# Designing a minibinder against dihydrofolate reductase

How does a small helical protein grip a surface that mixes charge with grease? This site on a Planctomycetota dihydrofolate reductase sets arginines, lysines and acidic residues beside hydrophobic side chains and exposed loop backbone. A binder has to cover the nonpolar parts while giving partners to the polar groups it buries.

The target sequence: MQQANWTLVVAVAQNGTIGRNGDLPWRLSSDLKRFKKMTMGHCLLMGRKTYESIGRPLPGRQTIVLSRRGCDVAEGIRVVGNIDEVQDLVEDGRQVMVVGGAQVYRSALKNCTRAWITRVLAEIEGDATFAPLPSNEWCLESTEGFPEGPTDEFPTQLEVWRRRADS

The starting binder, 71 residues long: EIERRIERAEERLIELIEELGEEYGEKVKEGLLAQFLEKARRARRKGNAERFLRALLKLIEFFEIMFGDDR

Predicted structure:
């Protein structure tokens, strides 16, 4: 049995913003639907603030919270203080989907071999950011664009990235 | 206009809180209510009805999509 693959999942504005006041600073229903589809059946790795903003475990997905200070969680959810503890807790057959926030993205990036990055095609004010992936370690595999609409405030572009085989 | 849209969003959110509380338990209901109250407090501090409506719609959409049927 091989260790789970780790995929980073993030929506980021053109100026690097991923959050504002512990929330997403946009309405993108299509991105939420893709997020649900991409993560269903897998293990979500998130920080305390992200878990608290959701308020409960998402159906059909395992949840692990990374927090050194602890976190009040629903039954069945594991809280770990060290990212090295995550792999042993992932249920068989699940990938690790790293879903934020900013500090968890930074801590988990070196464990990730894939990234799904939704570019929100606007500059949006926020207080949490995501830095570009290092181009010497990551290559862009594909992109797909999506228009704005009644429940999508901005056009977006989904980027699928893979860690370079020689890194 | 804006006030009417806020009223409809509030009604929808209350329905959703009750539905999810029945299906997933009282902790979900409490969590949703807390988020609703926080958004209301922020909107009142800013005095911006459009910002309040947007926050309500975001919350409604999140829970309808993430906890709802795939249909």

Every structure and binding effect here is computed, and none is measured. Each round edits the parent sequence, meaning the best design so far, and is compared with it.

## The charged face of helix 3

Is the effect of R51Q on affinity positive, negative or null? Essentially null, by prediction. Binder R51 sits near the like charge of target R20, while glutamine makes no steady contact. Removing that possible repulsion brings no clear benefit, and the parent sequence stays.

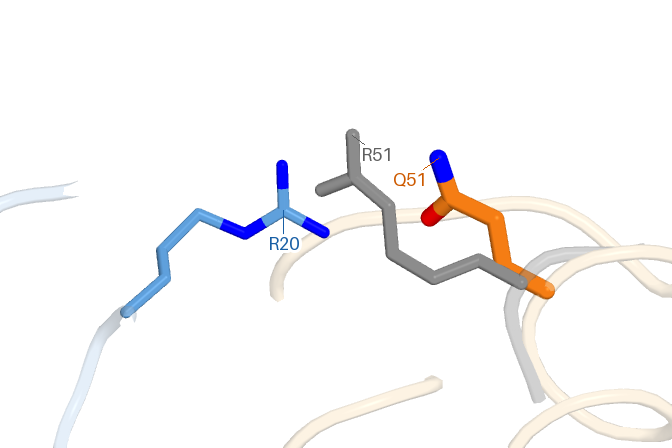
R51Q near target R20, with the old side chain in gray, the new one in orange and target residues in blue. Only one of the repeated predictions is pictured each time, with dashes for its possible hydrogen bonds; a bond that most other predictions lack is treated as absent in the text.

Is binding preserved in the R54E variant? No, it is predicted to fall, and the edit is dropped. Binder R54 hydrogen-bonds to the backbone of target P25 and forms a salt bridge with target E153. The variant cannot be placed confidently, but glutamate would lack the hydrogen-bond donor and bring acid near acid, a plausible reason for the loss.

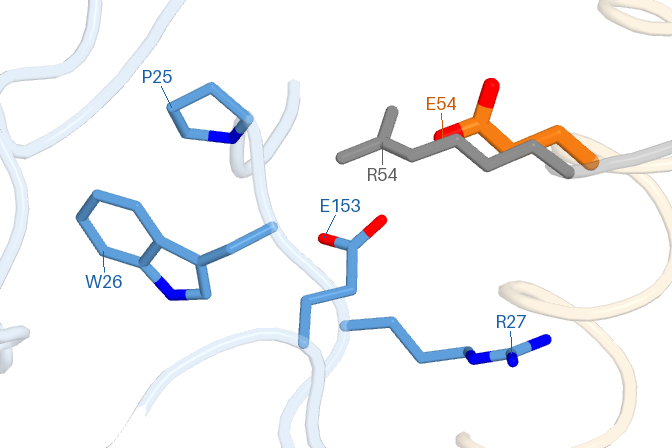
R54E with target P25, W26, R27 and E153.

Is E61R bad news for binding? Yes, modelled binding suffers. Binder E61 pairs with target R27, so arginine presumably turns attraction into repulsion. With no reliable structure for the variant, that remains an inference. The parent sequence keeps E61.

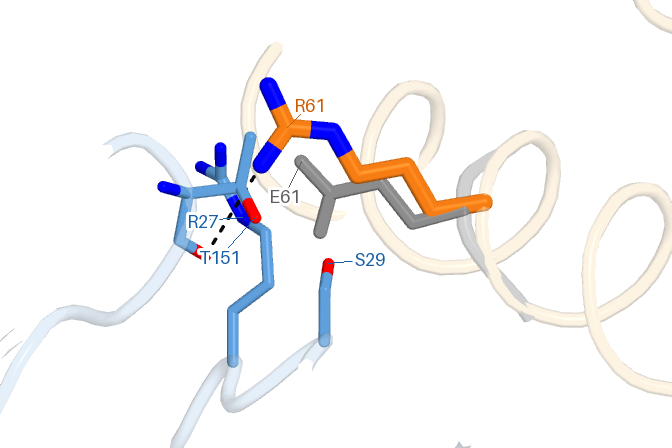
E61R with target R27, S29 and T151.

## Helix 3 and the tail, across the polar and hydrophobic patches

Do R42D, K58L and F67Y together affect binding? They seem to: predicted binding weakens, and none is kept. Binder R42, on helix 2, only grazes target N21, while binder F67 rests against target R56, L58 and P59. Binder K58 pairs with target D23, hydrogen-bonds to the L24 backbone and leans on R27. Leucine can make neither polar bond, which makes it a suspect, but the variant's placement is uncertain and no edit is isolated.

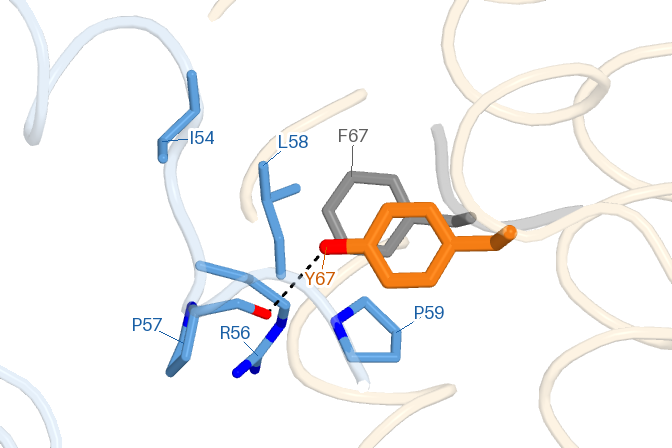
F67Y with target I54, R56, P57, L58 and P59.

Does E61L move affinity up, down or not at all? Down, in the prediction, so it is discarded. No dependable pose emerges, but leucine cannot keep the salt bridge to target R27. Since a neutral residue and a positive one both lose here, the negative charge itself probably matters.

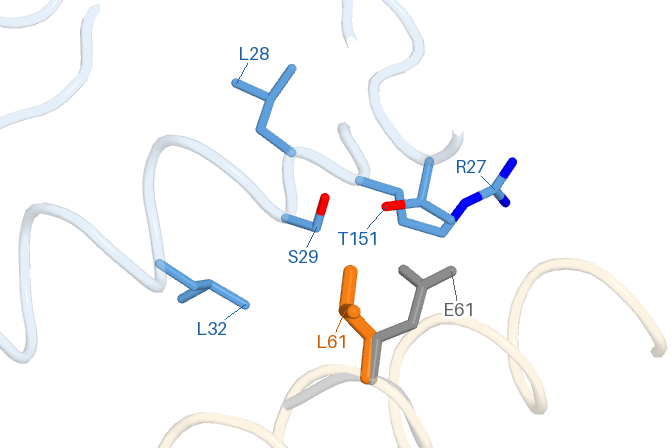
E61L with target R27, L28, S29, L32 and T151.

Is binding preserved with R42N, K58R and F67R? No, it is predicted to fall sharply, and the parent sequence stands. Binder position 42 has little contact to lose, and position 58 keeps its positive charge. F67R, however, replaces a ring lying on target L58 and P59 with a positive charge near target R56. That looks unfavorable, though three simultaneous edits and an unresolved pose leave the cause open.

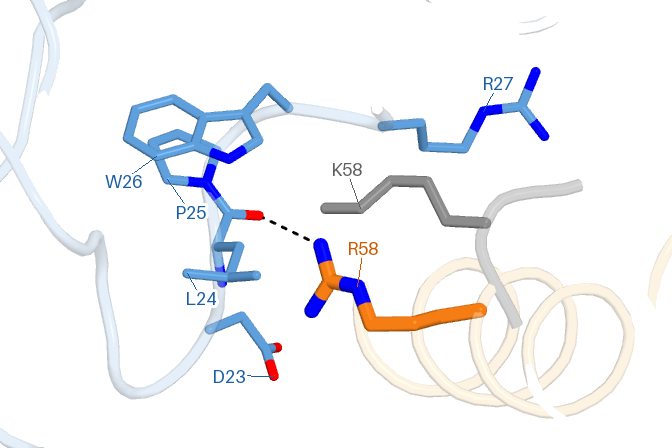
K58R with target D23, L24, P25, W26 and R27.

Are K58I, I65L, F67V and G68P bad news for binding? Yes, computed binding declines, and all are dropped. Binder I65 nestles among target S29, L32 and K33, and the backbones of binder I65 and G68 both hydrogen-bond to target K36. Leucine changes the branching, proline restricts the backbone, valine shrinks position 67, and isoleucine removes the charge facing target D23. Any could contribute, and there is no trustworthy structure to decide among them.

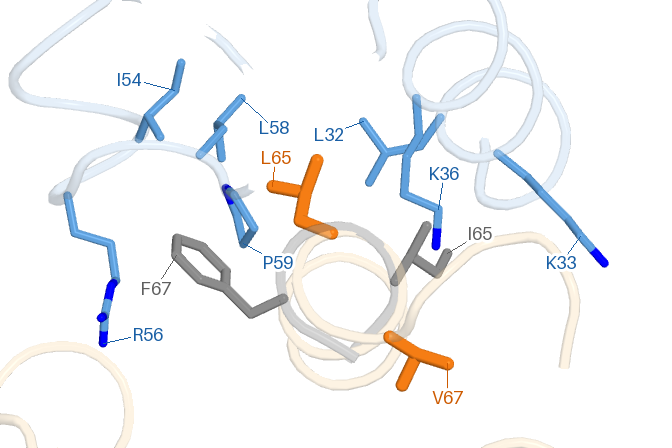
I65L and F67V with target L32, K33, K36, I54, R56, L58 and P59.

Do R51K, F62I and D70N change how the binder binds? They appear to: predicted binding is far weaker, so none is carried forward. R51K keeps the positive charge near target R20. F62I removes the ring that meets target L32 and I54, and D70N neutralizes the tail's partner for target K36. The last two are the likelier causes, although the variant cannot be positioned with confidence.

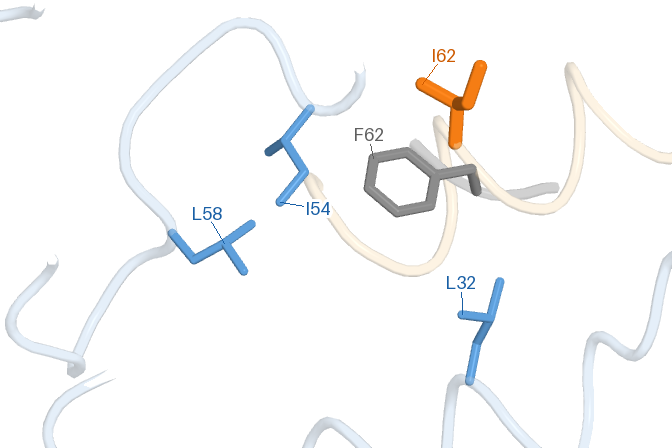
F62I with target L32, I54 and L58.

## Around the target's R56 loop

Is the effect of V28L positive, negative or null? Positive, by prediction, and the variant becomes the parent sequence. Valine and leucine at this helix 2 position both lie against target R56, while binder Y24 loses its contact with that residue. The longer leucine may fit the arginine's nonpolar stem better, but the contacts alone do not explain the gain.

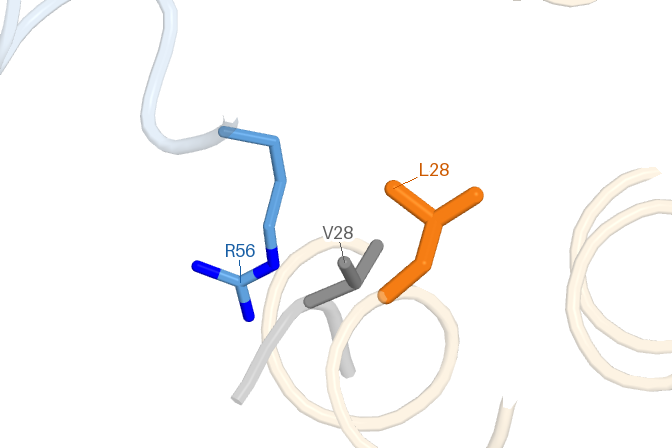
V28L beside target R56.

Is binding preserved with R51E, E61D and F67Y? It is predicted to be preserved and improved, and all three join the parent sequence. Binder Y67 keeps the packing on target L58 and P59 and adds hydrogen bonds to the backbone of target R56 and P57. Binder D61 gives up a contact with target T151 but retains the R27 salt bridge, and position 51 has no steady contact before or after. Nearby, binder I65 gains packing on target K36, while binder F62 loses target L32.

Tyrosine's hydroxyl is an attractive explanation, since it adds polar bonds without sacrificing the ring. Yet F67Y also appears in the earlier losing set with R42D and K58L, and it is never tried alone.

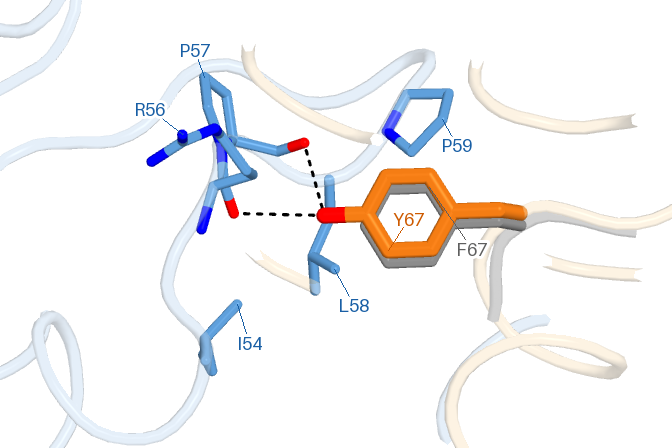
F67Y with target I54, R56, P57, L58 and P59.

Is F62I on its own bad news for binding? Yes, modelled binding suffers badly, and the parent sequence keeps F62. The ring lies against target I54, and the isoleucine variant has no reliable placement. Both residues are hydrophobic, so the site probably needs the ring's size or flat shape. This edit could also account for the large loss seen when it accompanies R51K and D70N.

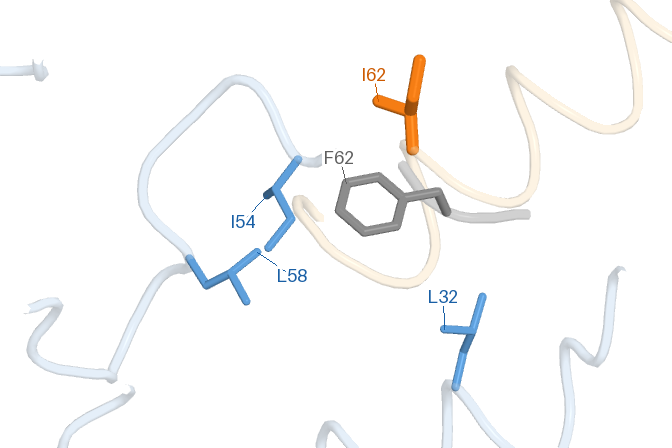
F62I with target L32, I54 and L58.

Do K58R, M66E and D69P affect binding? They don't appear to: the prediction is about level, and the parent sequence stays. Binder R58 keeps lysine's contacts and adds packing on target L24 and W26. Binder E66 trades methionine's contacts with target L32 and F35 for a salt bridge to target R61, and binder P69 loses a faint touch on target K36. Elsewhere, binder E51 pairs with target R20, while binder Y24 and K27 lose their contacts with the R56 loop. Gains and losses may simply cancel.

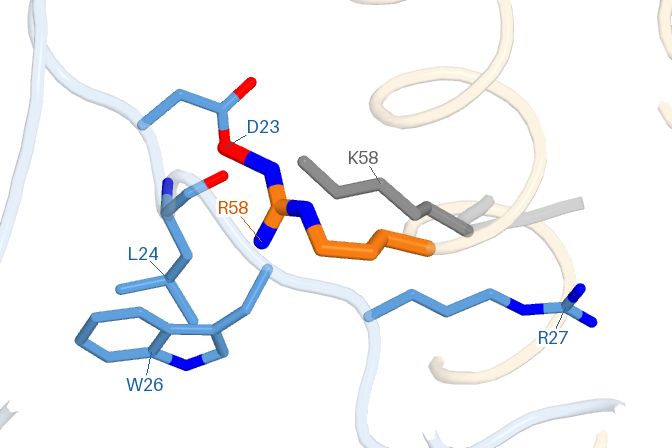
K58R with target D23, L24, W26 and R27.

Is the combined effect of L28F, G31I, K58A and Y67N positive, negative or null? Negative, by prediction, and the set is dropped. Binder F28 and I31 gain packing on target G55. But binder A58 forfeits the salt bridge to target D23 and the bond to the L24 backbone, and binder N67, though hydrogen-bonded to target R56, no longer covers L58 and P59. Binder R42 takes up the pairing with target D23. These additions apparently fail to repay the losses, although the four edits cannot be separated.

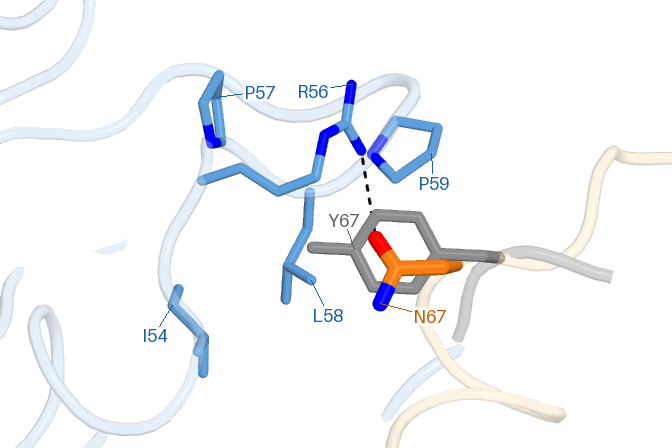
Y67N with target I54, R56, P57, L58 and P59.

## Helix 2 and its neighbors on helix 3

Is binding preserved with E38R, A55T, K58R and M66E? It is predicted to be preserved and greatly improved, giving a new parent sequence. Binder R38 reaches the backbone of target E52, where glutamate has no steady contact, despite coming near the positive target R56. Binder T55 just brushes target D23. Binder R58 keeps the D23 salt bridge and now hydrogen-bonds to the target's W26 backbone, while binder E66 gives up hydrophobic packing and pairs with target R61.

Helix 2 also engages differently: binder Q35 gains contacts with target I54 and R56, and binder K39 bonds to target S53, while binder Y24, K27 and L28 lose contacts. K58R and M66E give a level prediction alongside D69P, so the difference may come from E38R, A55T, the retained D69, or their combination.

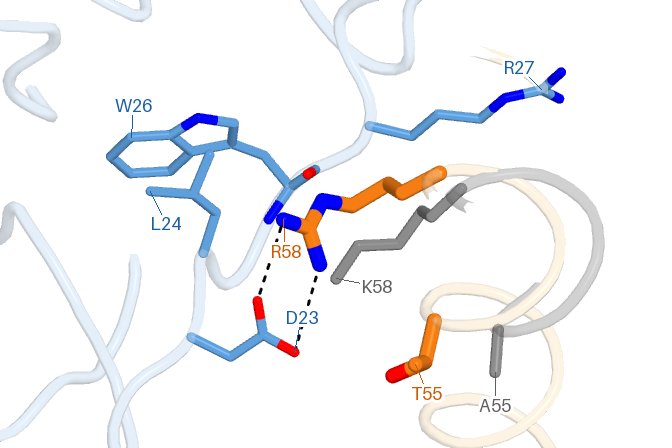
K58R and A55T with target D23, L24, W26 and R27.

Are G31Q, R38T, K46Y and L57E bad news for binding? No, the predicted news is neutral, and the parent sequence is unchanged. Binder T38 loses the bond to target E52, and binder Q31 replaces a backbone hydrogen bond to target R56 with packing. Binder Y46 lies on target N21 as lysine does, and binder E57 adds a salt bridge to its packing on target R27. Either the bond from binder R38 is dispensable or the other edits compensate.

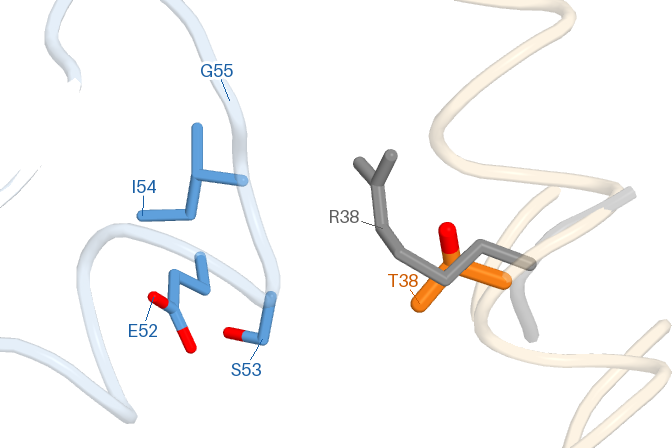
R38T with target E52, S53, I54 and G55.

Does G31A affect binding? It doesn't appear to in the prediction, so glycine stays. The backbone hydrogen bond from binder G31 to target R56 gives way to a glancing contact. Alanine generally stabilizes helices, which might offset the loss, or the bond may contribute little.

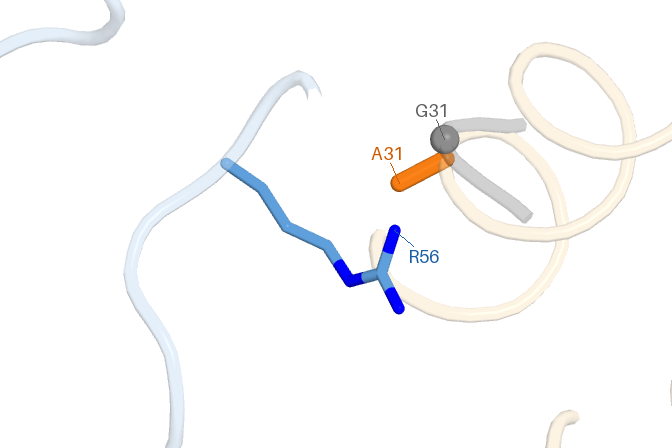
G31A beside target R56.

## The whole interface

The best design carries V28L, E38R, R51E, A55T, K58R, E61D, M66E and F67Y. Its interface is modelled confidently, and it is predicted to bind far better than the start.

Its sequence: EIERRIERAEERLIELIEELGEEYGEKLKEGLLAQFLRKARRARRKGNAEEFLRTLLRLIDFFEIEYGDDR

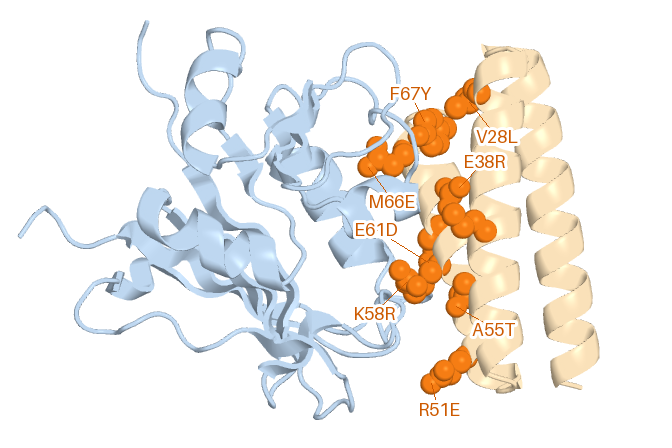
The final complex, with the target in pale blue, the binder in pale orange and side chains that differ from the start as orange spheres.

The predictions favor a hydrophobic center framed by matched charges, mostly on helix 3. Single edits give the clearest support to phenylalanine at binder 62, against target L32, I54 and L58; an acid at binder 61, facing target R27; and arginine at binder 54, facing target E153. Leucine is also favored over valine at binder 28, although its contact with target R56 does not persist.

Combined edits suggest, less firmly, lysine or arginine at binder 58 for target D23 and an aromatic ring at binder 67 over target P59. The final model also places binder I65 against target L32, binder E66 opposite target R61, and helix 2's polar Q35, R38 and K39 along target E52 to R56. Binder positions 31 and 51 look more tolerant.

The predictions argue against swapping the ring at binder 62 for isoleucine, reversing the charge at 54, or losing the acid at 61. More tentatively, they disfavor nonpolar residues at binder 58 and small or positive ones at 67.